# Side-chain edits in a minibinder modelled against Halomonas HybE

The target is a [NiFe] hydrogenase assembly chaperone of the HybE family from Halomonas.

Target sequence: MQALSPEQYGRLRQLADAWTRHHFKAAKQEPHFNPRLGVDALCFQPLGDELLGALITPLSLSLAMLSQDPEALPPDVGATRRVALPSGDYWFAAERLEPGLGFWRCQVLDDLSDVESLQQASRLAQQLMERVMTSDDG

Starting minibinder sequence: MSEAERRAAYIRRLFIRLLENGSDADVRRELRSSIEAARASGLGTPDVEQHLDIWEPILRLYEKAYARAAAQ

This is the structural model for those sequences.
Amino acid sequence: MQALSPEQYGRLRQLADAWTRHHFKAAKQEPHFNPRLGVDALCFQPLGDELLGALITPLSLSLAMLSQDPEALPPDVGATRRVALPSGDYWFAAERLEPGLGFWRCQVLDDLSDVESLQQASRLAQQLMERVMTSDDG
Amino acid sequence: MSEAERRAAYIRRLFIRLLENGSDADVRRELRSSIEAARASGLGTPDVEQHLDIWEPILRLYEKAYARAAAQ
Repeated sequence: MQALSPEQYGRLRQLADAWTRHHFKAAKQEPHFNPRLGVDALCFQPLGDELLGALITPLSLSLAMLSQDPEALPPDVGATRRVALPSGDYWFAAERLEPGLGFWRCQVLDDLSDVESLQQASRLAQQLMERVMTSDDG
Repeated sequence: MSEAERRAAYIRRLFIRLLENGSDADVRRELRSSIEAARASGLGTPDVEQHLDIWEPILRLYEKAYARAAAQ
């Protein structure tokens, strides 16, 4: 909820830029590529030594998690990880974007072609994060 | 597109509607029914099952919230 530090915002910019360098050309060739959307890291908040939030791309909406420490080793390619969030457990998969930069991704929506605007995409990300971070004490 | 993929796409659209308007009881009921039918089919791919494992717990949060409100 509170603003992130300049260093934390820098990590998110690194993530978005690396995603673009690694994926954007191929993403443009996908039939469900949504030209109304860019690459946005939204609603990130600290979770221990990591940052957790939503990653919007022209192809998908995902939960994303990465180390706050730029010197941390990226996760091993092929690794998976169960992450306990207030709403329950989520399985994240390691993605490597560059030799020194990777992150954990849980893809929630694999097709955003039905999303009509940036505003709608941002709202979906906000609603998703609000629900995921809400305790399921039932 | 396979039947499993077509079913998953329908469920994805319902999930988007849930995020946009979780108070809509018809959306919640249809999404629950569609997830249950997809699971019962036994024909889903691992990718489809992985998405259902993400969507269903989130649906449950909405269901609990609105079941309480409806009882009052």

All structures and outcomes described here are computational predictions, and real binding may differ from them.

## Helix 1 of the binder

The first variant combines I16M and L19F in the binder's helix 1, where I16 packs against target L109 and L124, and L19 against target L124, Q127 and L128. Against the target, this form is predicted to perform far worse than the parent sequence, which is the best design so far and is replaced only when a variant improves on it. No reliable bound arrangement emerges. This largely hydrophobic patch may be sensitive to side-chain shape, although the effects of the two edits cannot be separated.

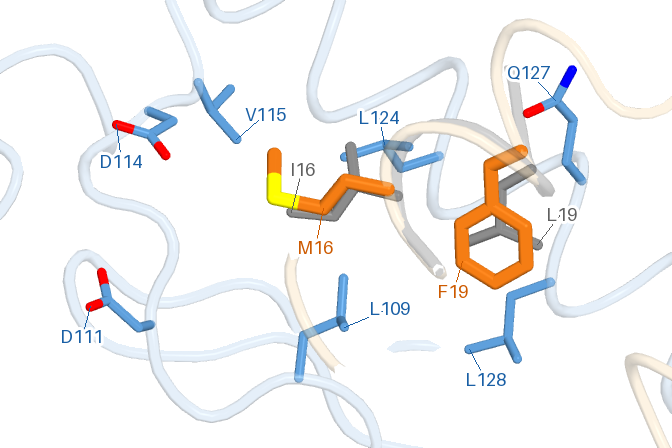
The I16M and L19F edits near target L109, L124, Q127 and L128, with old side chains in gray, new ones in orange and target residues in blue. Only one of the repeated predictions is pictured each time, with dashes for its possible hydrogen bonds; the text counts only contacts that most of the models share.

R12K alters a binder arginine that forms salt bridges with target D110, D111 and D114 and packs against L109 and D111. In silico, the edit should sharply lower affinity. The binder can no longer be placed with confidence. Lysine keeps the positive charge, so the site probably also depends on arginine's broad guanidinium group, which can engage several carboxylates at once.

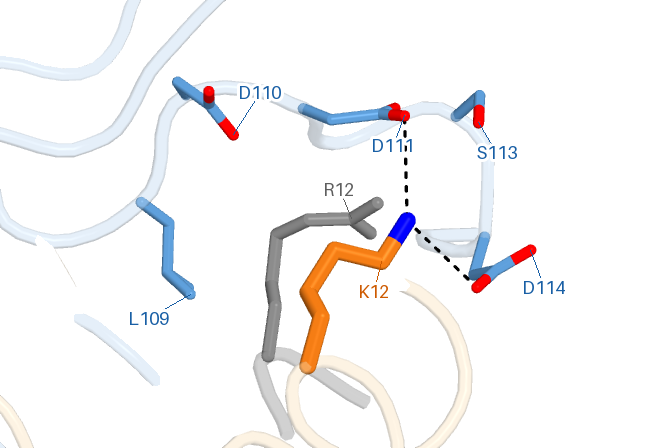
R12K beside target L109, D110, D111 and D114.

F15M replaces a binder ring that rests on V108 and L109 in a target strand. When modelled, it looks like a large downgrade. The methionine only grazes L109, and binder R12 loses its own packing on that residue. A flexible chain seems unable to cover the strand as the flat ring does.

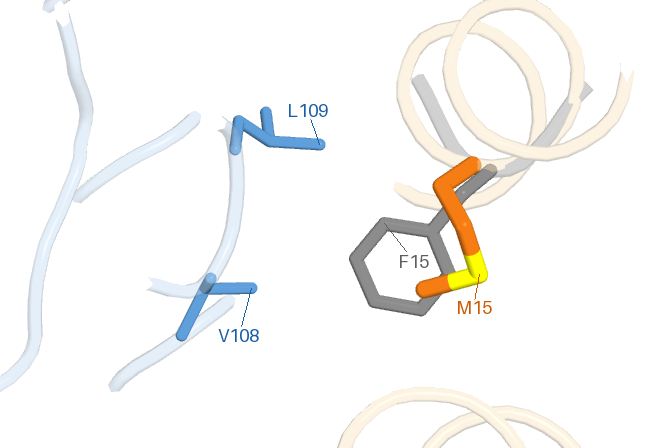
F15M with target V108 and L109.

## Helix 3 and the helix 1 contacts

The next variant pairs H51Y with Y62W in the binder's helix 3, where H51 lies against target D110 and Y62 against target R131. This form is expected to perform worse than the parent sequence. Y51 packs on and hydrogen bonds to target Q107 and D110, W62 still meets R131, and binder E20 gains packing on target Q120. These added contacts do not explain the decline.

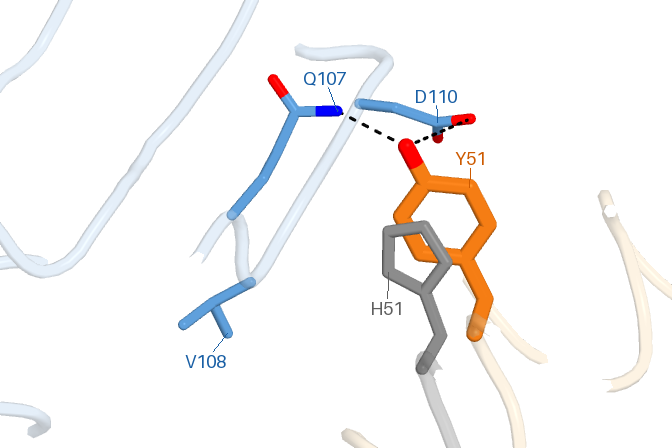
H51Y with target Q107, V108 and D110.

R12F and K64R together change the binder arginine at the target's aspartate cluster and a helix 3 lysine that forms a salt bridge with target D136. By computation, the pair should greatly weaken binding. No dependable complex is obtained. Phenylalanine cannot form salt bridges, whereas arginine at 64 retains the charge, so R12F is the likelier cause, though this variant does not isolate it.

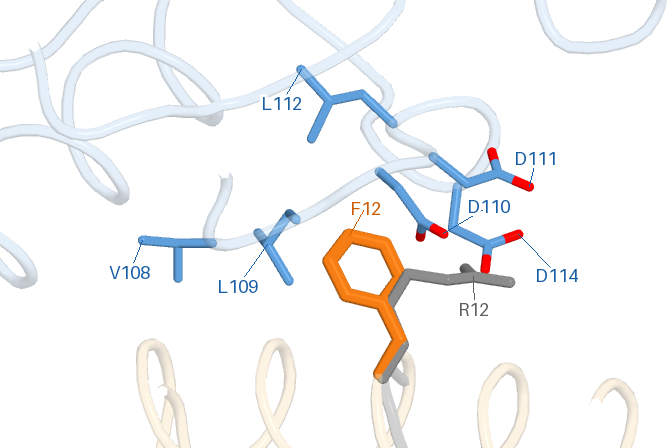
R12F near target D110, D111 and D114, with the variant laid onto the parent sequence's pose.

W55I removes a helix 3 tryptophan that hydrogen bonds to the backbone of target V108. Checked in silico, it appears to be a downgrade. I55 scarcely reaches V108, and binder R12 and I16 both lose their packing on target L109. Isoleucine is shorter and has no side-chain donor, which may loosen the binder's hold along the strand.

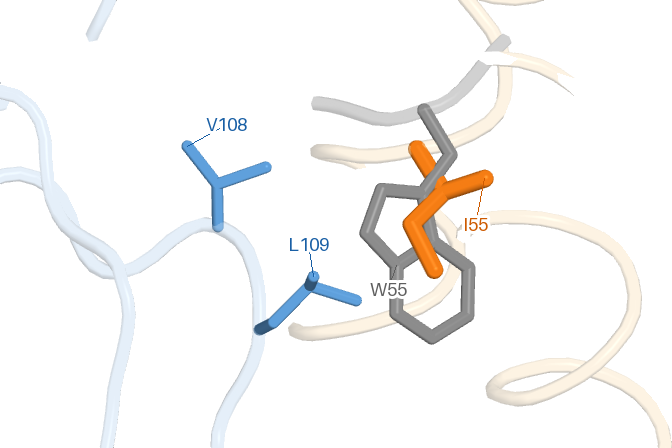
W55I beside target V108 and L109.

L19N changes the binder leucine that sits on L124, Q127 and L128 of the target helix. The L19N form is predicted to fare much worse than the parent sequence. Its placement on the target becomes uncertain. A polar amide is probably a poor partner for two leucines, since burying it costs hydrogen bonds to water that they cannot replace.

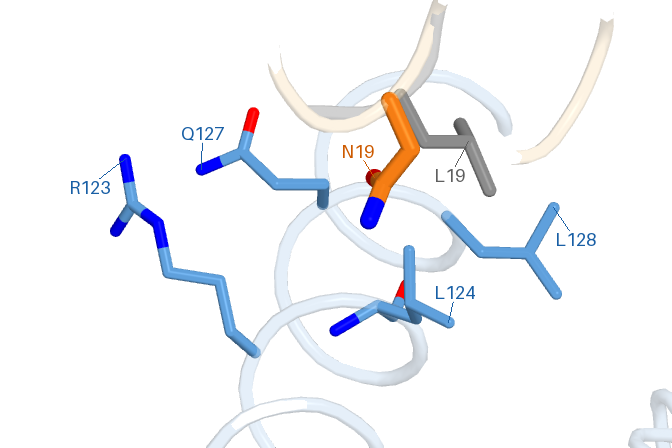
L19N near target L124, Q127 and L128, with the variant laid onto the parent sequence's pose.

R12Y puts tyrosine in place of the binder arginine that bridges target D110, D111 and D114. In silico, it should reduce affinity substantially. Again the prediction settles on no credible complex. A hydroxyl can donate a hydrogen bond but supplies no positive charge, and the three substitutions together suggest that both the charge and the shape of arginine matter.

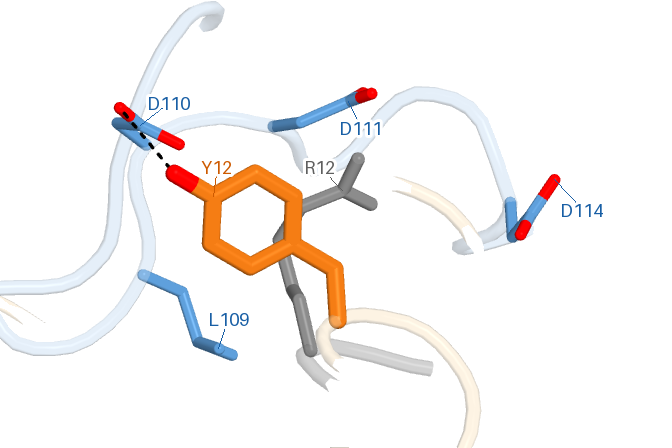
R12Y with target L109, D110, D111 and D114.

## The binder loop and the polar contacts

L43Q lies in a binder loop, where the leucine makes no consistent contact with the target. When modelled, it looks like an upgrade, and it is carried forward in the parent sequence. The glutamine makes no consistent contact either, so the interface does not account for the gain. A polar residue may simply suit this loop better.

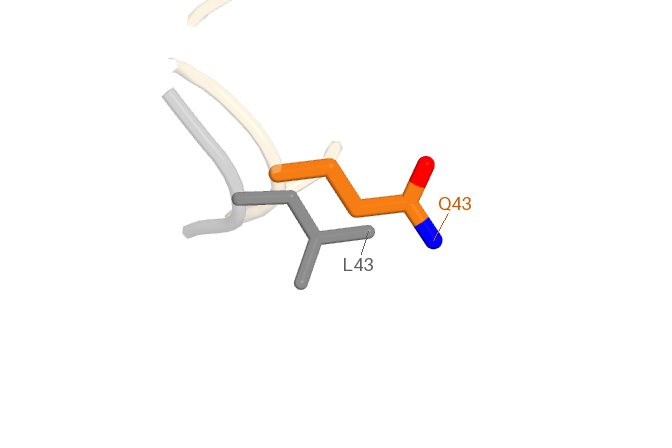
L43Q, with no target residue close enough to be drawn.

H51Y is now made alone, replacing the binder histidine that packs against target D110. This form is predicted to perform worse than the parent sequence, which now contains Q43. The tyrosine hydrogen bonds to target Q107 and packs on Q107, V108 and D110, but binder R12 loses a hydrogen bond to the backbone of target D111. The larger ring may disturb the neighbouring arginine site, and it could also account for the earlier decline alongside Y62W.

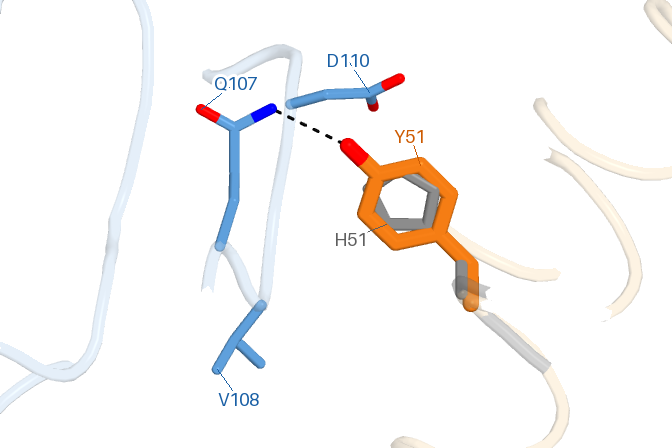
H51Y on its own beside target Q107, V108 and D110.

K64R, also made alone, changes the binder lysine paired with target D136. By computation, it should leave affinity about the same, and the parent sequence keeps its lysine. Arginine forms the same salt bridge, so either basic residue seems adequate. This points more firmly to R12F as the damaging edit in the earlier pair.

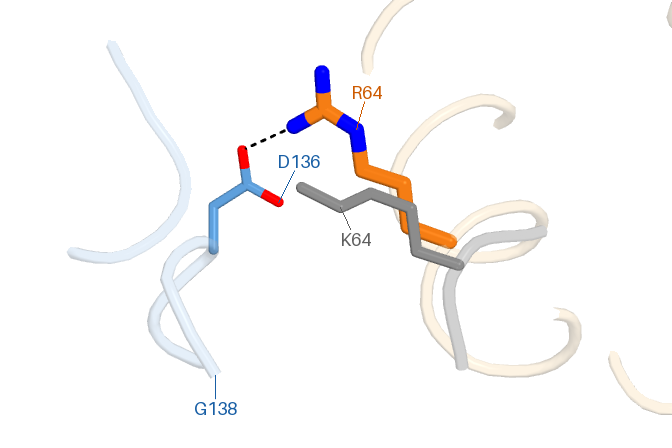
K64R near target D136 and G138.

R13V shortens a helix 1 arginine that packs against target D114. Checked in silico, it looks like a step down. Valine makes only marginal contact with D114. The loss may reflect shorter reach, less positive charge beside an acidic loop, or valine's weaker preference for helices.

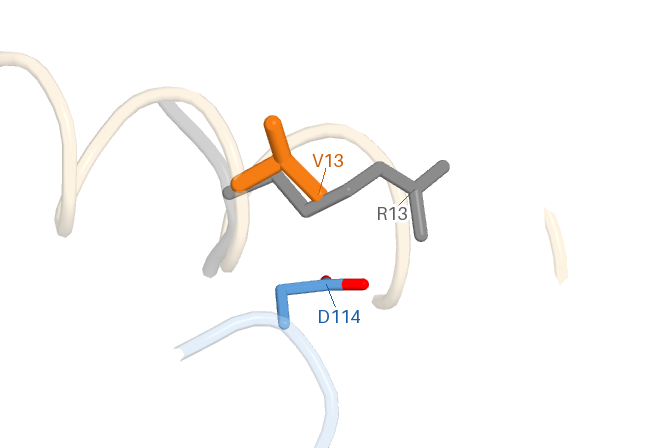
R13V with target D114.

## Packing along the target strands and helix

F15G removes the binder side chain that covers target V108 and L109. The F15G form is expected to perform far worse than the parent sequence. No convincing bound position is found. Glycine offers no side-chain packing and tends to destabilize helices, and together with F15M the result suggests that the full ring is needed.

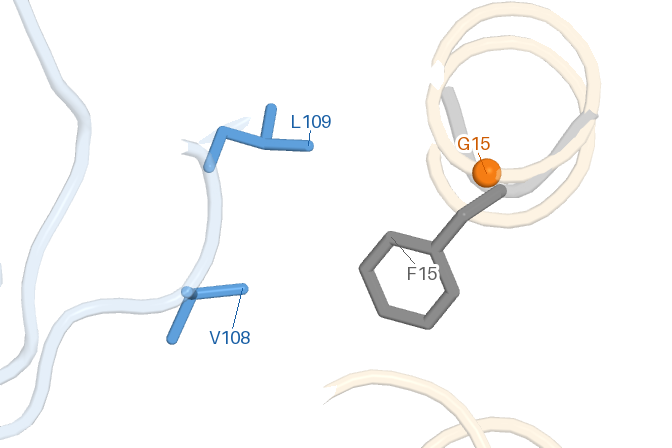
F15G beside target V108 and L109.

E20Y replaces a helix 1 glutamate that hydrogen bonds to target Q120 and packs on L124. In silico, it should lower affinity markedly. The tyrosine hydrogen bonds to the backbone of Q120 and packs on target R123 and L124, while binder R12 loses its salt bridge with target D110. Accommodating the ring may shift helix 1 enough to weaken that more valuable interaction.

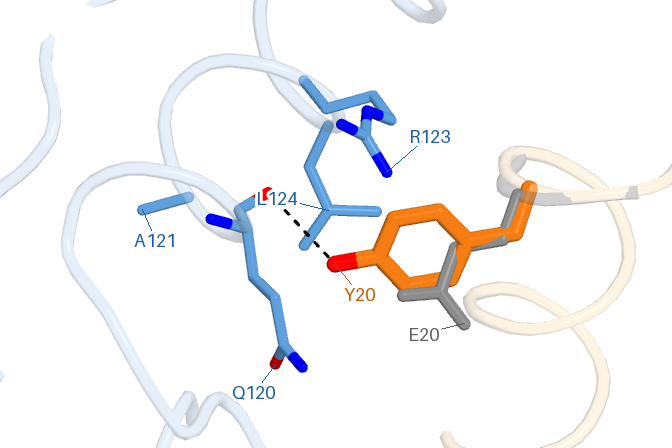
E20Y with target Q120, R123 and L124.

W55M alters the binder tryptophan that, in the current parent sequence, packs on target L109 as well as bonding to the V108 backbone. When modelled, it amounts to a large downgrade. Methionine only brushes both residues, the binder shifts on the target, and its R12 loses the hydrogen bond to the backbone of target D111. As with W55I, hydrophobic character seems insufficient without a ring and a donor.

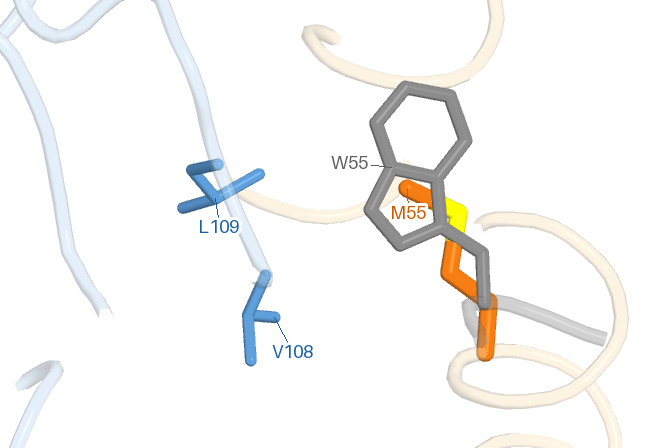
W55M beside target V108 and L109.

P57M replaces a proline within the binder's helix 3 that has no stable contact with the target. This form is predicted to perform far better than the parent sequence, and the edit is carried forward. M57 packs on G88 and Y90 in a target strand. Binder H51 gains packing on target V108, I58 gains packing on target R131, and R60 forms a salt bridge with target D136, although I54 loses contact with target C106. Methionine probably fills unused space, and restoring the backbone NH that proline lacks may help the helix seat along its length.

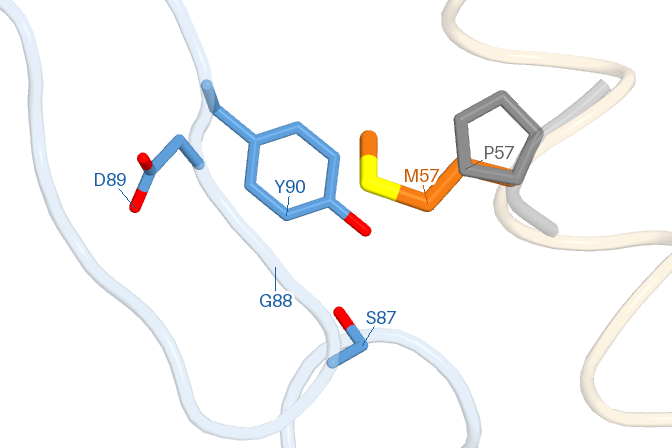
P57M with target S87, G88, D89 and Y90.

L19F is next combined with Q50E. In the parent sequence, binder L19 packs on target L124 and Q127, while Q50 in helix 3 lightly touches target W91. By computation, the pair should weaken binding severely. The variant has no well-defined position on the target. Both variants containing L19F behave this way, which suggests that the ring is too bulky, but it is never tested alone, and the added negative charge of E50 may contribute.

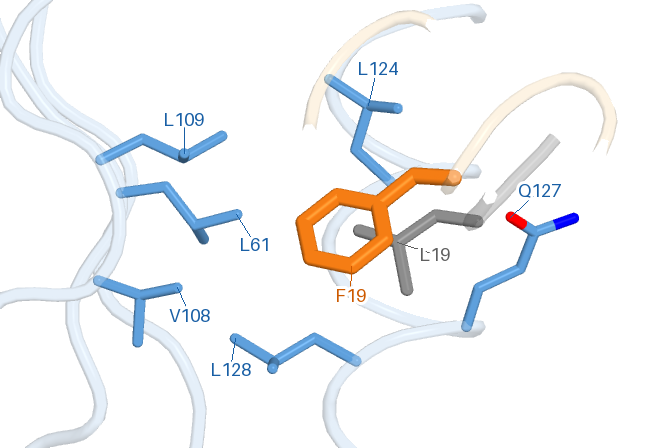
L19F near target L124, Q127 and L128.

H51K and W55Y change neighbouring turns of the binder's helix 3. H51 now hydrogen bonds to target Q107 and packs on V108 and D110, while W55 bonds to the V108 backbone. Checked in silico, the pair looks like an upgrade, and both edits are kept. K51 retains the bond to Q107, packs on Q107 and D110, and adds a salt bridge with D110. Y55 preserves the backbone hydrogen bond and packs on V108 and L109. Elsewhere, binder Q50 bonds to the backbone of target W91, I58 reaches target V132, and L61 reaches target T134. Lysine plausibly complements the acidic loop, and tyrosine keeps the ring and donor that isoleucine and methionine lack, but neither edit can be credited separately.

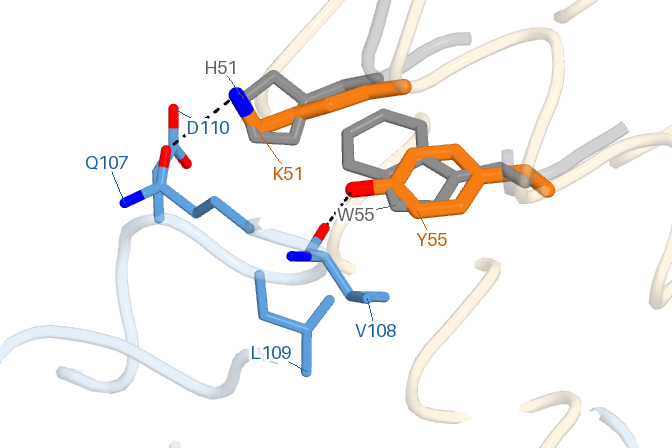
H51K and W55Y with target Q107, V108, L109 and D110.

## The interface as a whole

The best design carries L43Q, H51K, W55Y and P57M. It is predicted to be far better than the starting design, and its interface is modelled with confidence.

Final minibinder sequence: MSEAERRAAYIRRLFIRLLENGSDADVRRELRSSIEAARASGQGTPDVEQKLDIYEMILRLYEKAYARAAAQ

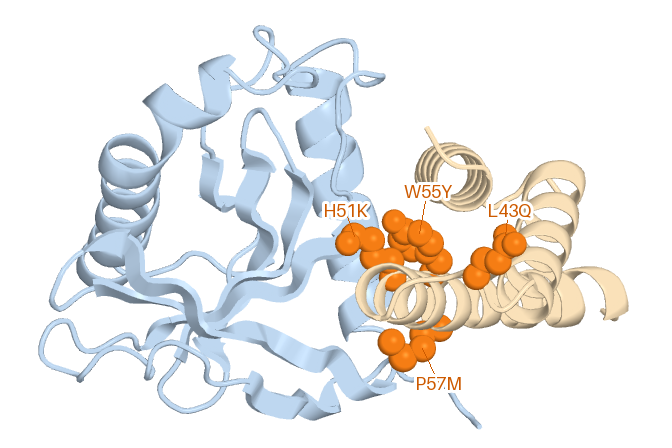
The whole final complex, with the target in pale blue, the binder in pale orange and the side chains that differ from the start as orange spheres.

The predictions favor a binder that covers target V108 and L109 while presenting positive charge to the adjacent aspartates. On the binder's helix 1, this means arginine at 12 for target D110 and D111, and phenylalanine at 15 for the strand. I16 and L19 provide aliphatic packing around target L124, with glutamate at 20 bonding to target Q120. Arginine is also preferred to valine at 13.

On the binder's helix 3, the predictions favor an aromatic hydrogen-bond donor at 55, facing the backbone of target V108, and methionine over proline at 57, facing target G88 and Y90. Lysine at 51 suits target D110, at least in combination with Y55. Binder I58, L61 and Y62 pack around target R131, while R60, K64 and R68 pair with target D136 and D137. Either lysine or arginine serves at 64, and glutamine is preferred to leucine at loop position 43.

The predictions argue against replacing binder R12, even with lysine, and against removing the rings at 15 or 55. They also disfavor asparagine and probably phenylalanine at 19, and tyrosine at 20 or 51, where new local contacts can come at the expense of those made by R12.